Designing a minibinder against a CdiI immunity protein

A methionine sits on a helix of our target, flanked by small and branched hydrophobic side chains, with acidic residues to one side and basic ones nearby. The target is a CdiI immunity protein domain-containing protein from Chloroflexota.

Target sequence: MDATLTKIQNLERIYIGGFGDDFMDRALDKLMAQQRSEDEISLRVLQADLAELEQRYGIRSDEFAQRYRQGGVGDAADFVEWNALYRMYTKVQNRLSLLQG

Our starting minibinder, 94 residues long: SKKKVSKEEFKEAVKKLKKLVKKAKASGDDDEPLTEEEKELLKIIAEYVKSKKGEDSEVKELIEELAKLLASGDVKKFKRRRRILYFLMSLLDQ

Modelled complex:
Amino acid sequence: MDATLTKIQNLERIYIGGFGDDFMDRALDKLMAQQRSEDEISLRVLQADLAELEQRYGIRSDEFAQRYRQGGVGDAADFVEWNALYRMYTKVQNRLSLLQG
Amino acid sequence: SKKKVSKEEFKEAVKKLKKLVKKAKASGDDDEPLTEEEKELLKIIAEYVKSKKGEDSEVKELIEELAKLLASGDVKKFKRRRRILYFLMSLLDQ
Repeated sequence: MDATLTKIQNLERIYIGGFGDDFMDRALDKLMAQQRSEDEISLRVLQADLAELEQRYGIRSDEFAQRYRQGGVGDAADFVEWNALYRMYTKVQNRLSLLQG
Repeated sequence: SKKKVSKEEFKEAVKKLKKLVKKAKASGDDDEPLTEEEKELLKIIAEYVKSKKGEDSEVKELIEELAKLLASGDVKKFKRRRRILYFLMSLLDQ
């Protein structure tokens, strides 16, 4: 992760210095578009997976996650999975927001 | 829980889950939800990872290896595989 962040920082310096070019622009556009497409798919399937659990237990995932964090629902295996799915959902949602702008 | 998961229990859970994933991929029944056994193995893994707070590089490597096994092909269309993968990714993001 630190090595990758360094690469990103170097790319920033290259562009600020005026050394960016069409190849670099196109490569970055492709990377961003691919990541957006992947996150849109992930968000859709995560929403469906969360909806199944919301239907089963009759509460919204954001409320479930708050109660789970506070210890109010216990740690049954279903709830450990639900929390993990919700955390992934929020991560993907945040990353997609950053990719769009 | 007051009962701590040992590193041996964690490694055994990863090993068992890896076997179950390979079997599911070979049998083509990946559209089914997680079994109770799979959920319990994931819970064991999560409890151990939580206790280490990302300070054990071997733990991270074992989880990444399992995630890589799951990520082959179009994993998102297979319910069992994607749920395990998303679970493991959530642990790596702690």

The methionine is target Met88, and the binder lays its fourth helix across it. Every structure and outcome here is a model's informed guess, and none is measured. Substitutions are always in the binder, and each mutant is compared with the best design so far, the parent sequence.

1. We begin with Val75 to Leu, Lys76 to Glu and Tyr86 to Phe. In a loop, Val75 has no steady partner, while Lys76 meets target Glu38, Ile41 and Ser42. On helix 4, Tyr86 covers target Val45, Leu46, Leu85 and Met88 and hydrogen-bonds to Ser42. Predicted affinity rises, and we keep all three. Phe86 covers the same patch, Glu76 pairs with target Arg44, and Leu75 grazes the surface. A greasier ring or the new charge pair could help, but we cannot separate them.

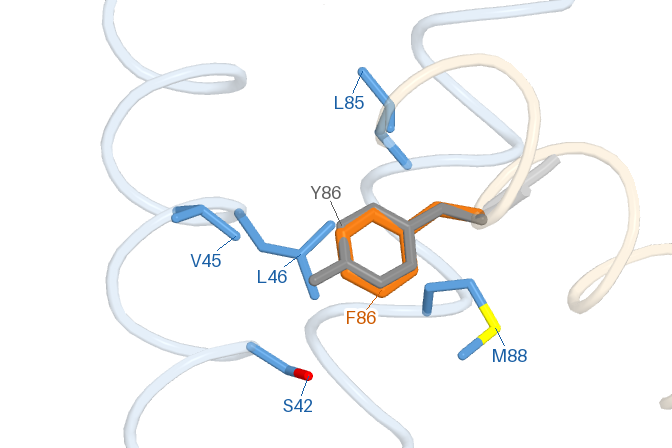
Tyr86 to Phe, with the old side chain gray, the new one orange, and target Ser42, Val45, Leu46, Leu85 and Met88 blue. Here and below, any dashes link polar atoms that lie close in one sampled model; the description keeps to bonds found in a majority of the models.

2. Next come Gly73 to Ile, at a loop position without lasting contact, and Ser90 to Asp, where helix 4 touches target Ala84 and Met88. The mutant scores above the parent sequence and replaces it. Asp90 adds salt bridges to target Arg87 and Lys91, a plausible reason. Ile73 finds no partner, although binder Leu75 now settles against target Ile41.

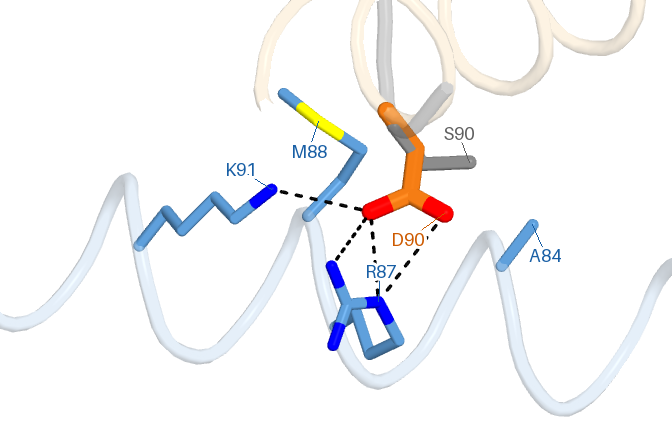
Ser90 to Asp, beside target Ala84, Arg87, Met88 and Lys91.

3. Now take Leu75 to Phe and Phe86 to Leu, swapping the side chains on target Ile41 and the Met88 patch. This is predicted to be severely damaging, and no reliable complex emerges. Perhaps leucine underfills the patch, or phenylalanine crowds the loop.

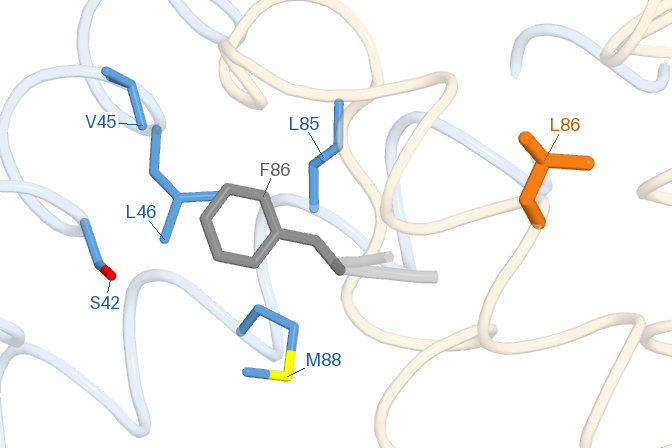
Phe86 to Leu, overlaid on the parent's pose, with target Val45, Leu46, Leu85 and Met88.

4. Leu75 to Val and Glu76 to Lys restore two starting residues where the loop meets target Ile41, Val45 and Arg44. The calculation strongly disfavors this and cannot place the binder with confidence. Lysine may repel Arg44, and valine may be too short to reach Ile41.

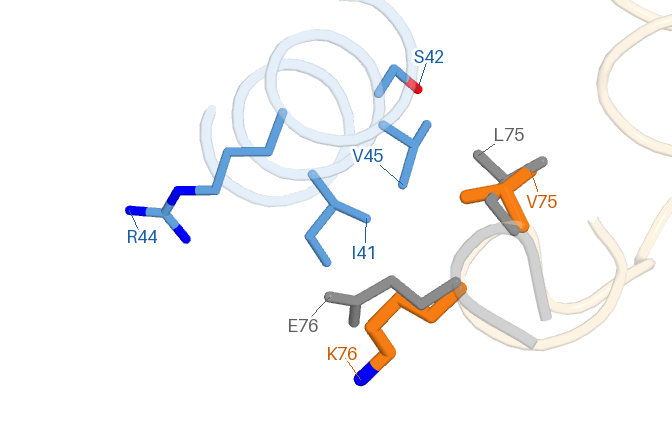
Leu75 to Val and Glu76 to Lys, near target Ile41, Ser42, Arg44 and Val45.

5. Consider Ala71 to Glu, Glu76 to Arg and Phe86 to Tyr. Loop residue Ala71 has no steady contact, Glu76 pairs with target Arg44, and Phe86 covers the hydrophobic patch. Predicted affinity falls sharply. Glu71 finds no partner, Arg76 retains only target Ile41, and Tyr86 covers the patch without its original hydrogen bond. Binder Leu75, Phe87 and Asp90 also lose contacts. The missing salt bridge and an unsatisfied hydroxyl are both suspects.

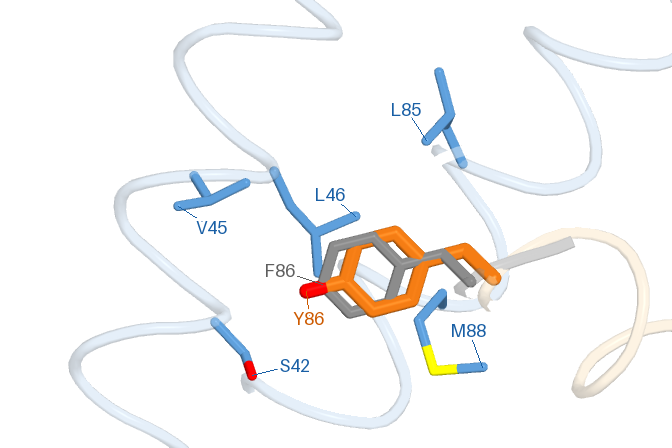
Phe86 to Tyr, among target Ser42, Val45, Leu46, Leu85 and Met88.

6. Here we have Glu47 to Leu and Arg82 to Ile. Glu47, on helix 2, lies near the similarly charged target Asp75; Arg82, on helix 4, rests on target Val45 and pairs with Asp49. The mutant scores far below the parent sequence. Its placement is uncertain, but losing the arginine's salt bridge may outweigh any relief of repulsion.

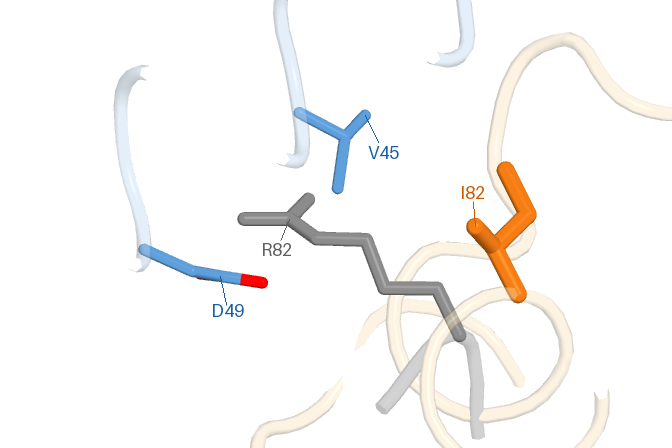
Arg82 to Ile, beside target Val45 and Asp49.

7. This mutant combines Glu76 to Ile, Arg82 to Ile and Gln94 to Asp. The first two positions pair with target Arg44 and Asp49, while the terminal glutamine brushes target Arg87. The calculation heavily disfavors it, giving no dependable arrangement. Hydrophobic side chains probably cannot stand in for those charge pairs.

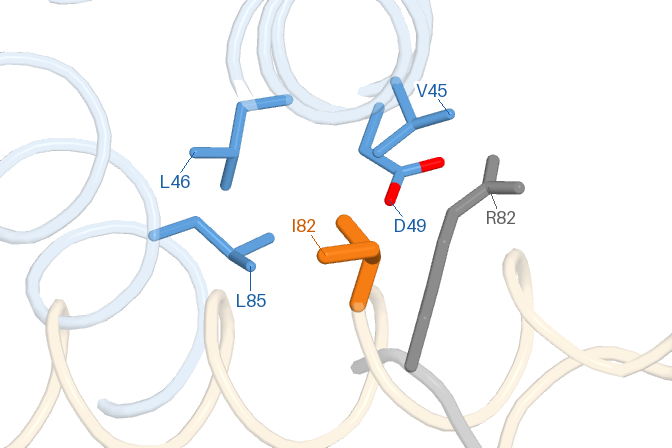
Arg82 to Ile, overlaid on the parent's pose, with target Val45, Leu46, Asp49 and Leu85.

8. What about Leu75 to Asn alone, at the contact with target Ile41? Predicted affinity falls steeply, and the binder has no convincing position. Asparagine is close to leucine in size but polar, which suggests that this spot needs hydrophobic character.

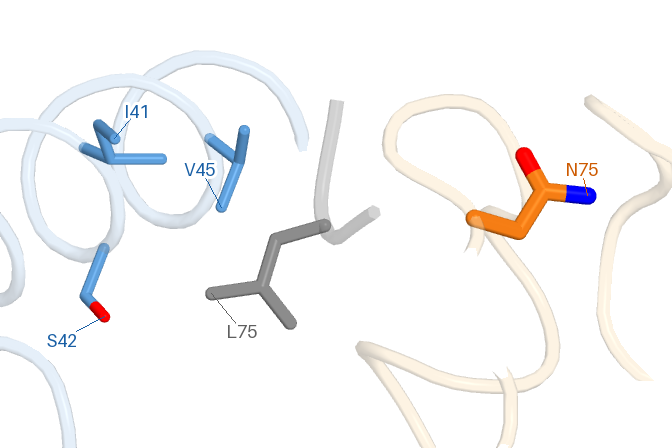
Leu75 to Asn, overlaid on the parent's pose, with target Ile41, Ser42 and Val45.

9. We turn to Lys43 to Arg, Arg82 to Ala and Arg83 to Lys. Lys43, on helix 2, pairs with target Asp75 and touches Ala77 and Val80. Both helix 4 arginines engage target Asp49, and Arg83 also reaches target Glu81. The combination is predicted to be very damaging, with no trustworthy complex. Losing Arg82 is again a candidate, though the charge-preserving substitutions may also disturb the geometry.

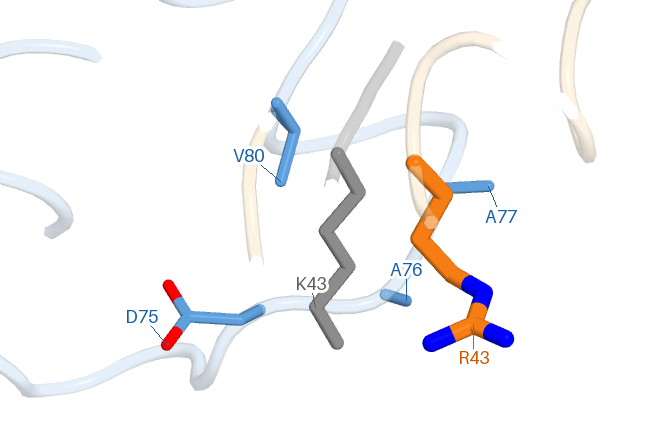
Lys43 to Arg, near target Asp75, Ala76, Ala77 and Val80.

10. Glu47 to Lys reverses the charge near target Asp75. The mutant scores about level with the parent sequence, which we retain. Binder Arg83 gains a contact with target Leu85, but Lys47 finds no lasting partner. The original repulsion is presumably weak.

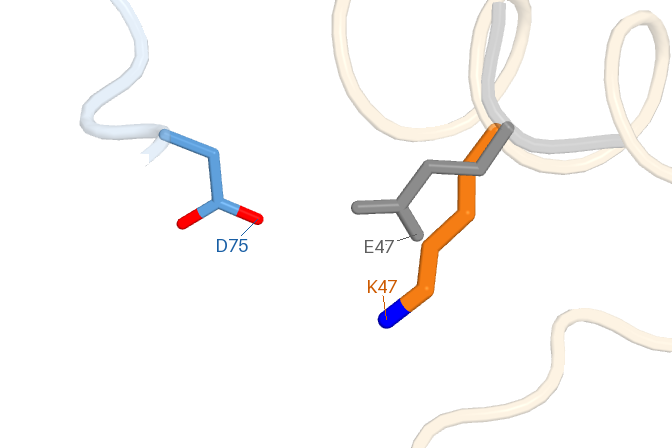
Glu47 to Lys, near target Asp75.

11. Leu34 to Pro alters a loop residue lying against target Glu81. It is predicted to be advantageous, and this becomes the parent sequence. Proline only skims Glu81, so contacts do not explain the gain. It may stiffen the loop or leave the target's carboxylate better exposed.

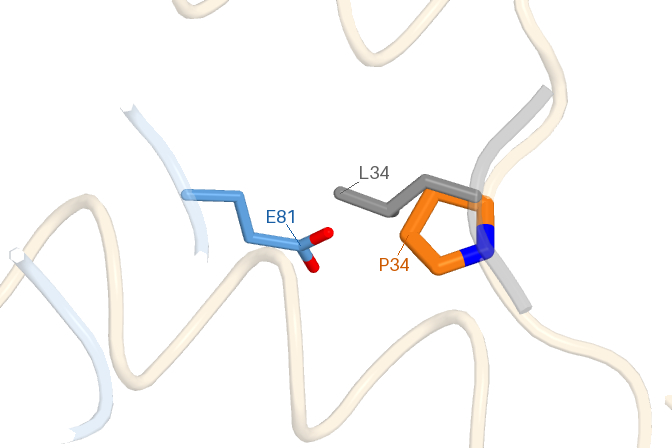
Leu34 to Pro, beside target Glu81.

12. Next are Pro33 to Asp and Glu55 to Lys in loops, with Leu42 to Gly in helix 2. None of the old residues steadily touches the target. The set is predicted to be tolerated, without gain, and is not kept. Asp33 pairs with target Arg56 but approaches target Glu52, and binder Leu75 gains target Ser42. Gains and costs may cancel.

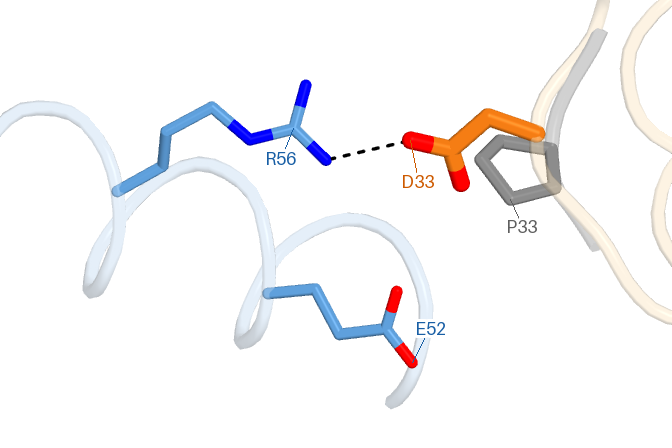
Pro33 to Asp, near target Glu52 and Arg56.

13. Lys3 to Arg, near the amino terminus, comes with Ser51 to Ala in helix 2; neither position has a regular target partner. Predicted affinity is essentially unchanged, and the parent sequence stays. The new residues make no steady contact either, which probably explains it.

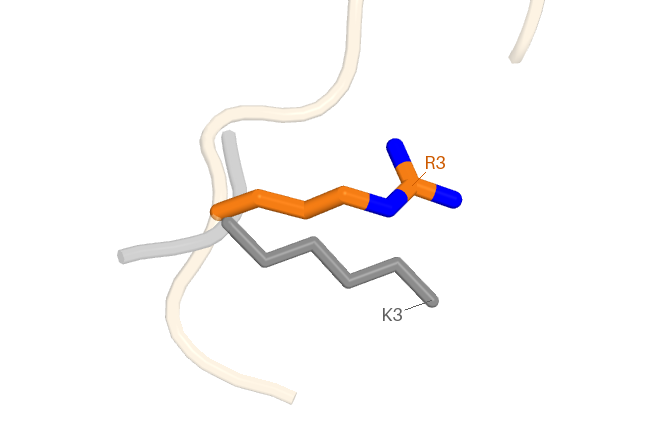
Lys3 to Arg, with no target residue close enough to draw.

14. Now consider Glu47 to Asp, Arg83 to Glu and Phe87 to Tyr. Glu47 neighbors target Asp75, Arg83 currently bridges target Glu52 and Glu81 beside Asp49, and Phe87, on helix 4, lies over target Val80, Glu81 and Ala84. The mutant scores far below the parent sequence, with its binding mode unresolved. Putting a carboxylate into an acidic cluster is the likeliest cause, though it is not tested alone.

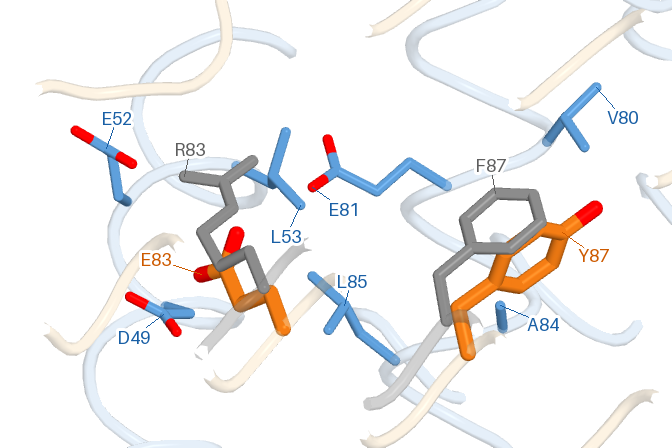
Arg83 to Glu and Phe87 to Tyr, overlaid on the parent's pose, with target Asp49, Glu52, Val80, Glu81 and Ala84.

15. Glu47 to Lys returns beside target Asp75, this time with binder Pro34 present. The calculation has no real preference, and we keep glutamate. Lysine again forms no stable contact, suggesting that charge here matters little.

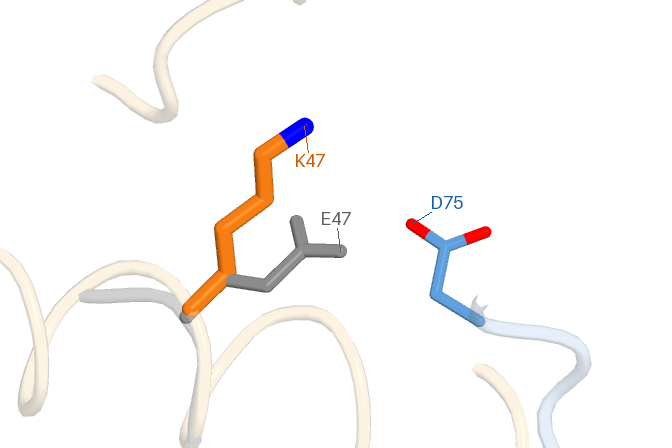
Glu47 to Lys, with target Asp75.

16. Leu42 to Gly now appears alone, at a helix 2 position without steady target contact. Predicted affinity falls a long way. The only contact lost is between binder Phe87 and target Glu81, which hardly explains so much. Glycine may weaken the helix or its packing; if so, its companions in mutant 12 somehow compensate.

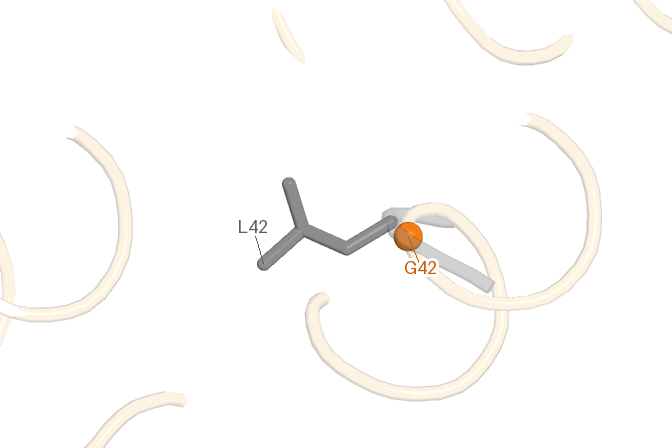
Leu42 to Gly, with no target residue close enough to draw.

The best design is mutant 11, which scores far above the start and has a confidently predicted interface. It carries Pro34, Ile73, Leu75, Glu76, Phe86 and Asp90.

Its sequence: SKKKVSKEEFKEAVKKLKKLVKKAKASGDDDEPPTEEEKELLKIIAEYVKSKKGEDSEVKELIEELAKLLASIDLEKFKRRRRILFFLMDLLDQ

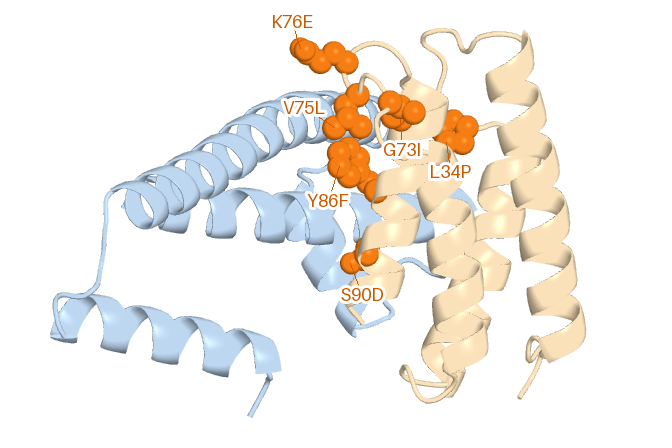
The final complex, with the target pale blue, the binder pale orange, and side chains that differ from the start as orange spheres.

So what does this target want? The predictions favor a hydrophobic center: binder Phe86 on the Met88 patch, Phe87 over target Val80 and Ala84, and Leu75 against target Ile41. Around it they favor complementary charges. Binder Lys39, Lys43, Lys79, Arg82 and Arg83 face the target's acids, while binder Glu76, Asp90 and Asp93 meet target Arg44, Arg87 and Lys91, respectively. Proline is also favored at binder position 34.

The clearest things to avoid in the binder, each tested alone, are polar asparagine at 75 and glycine at 42. Combined substitutions also argue, less directly, against removing Arg82, placing a positive charge at 76 or a negative one at 83, and replacing Phe86 with leucine or tyrosine.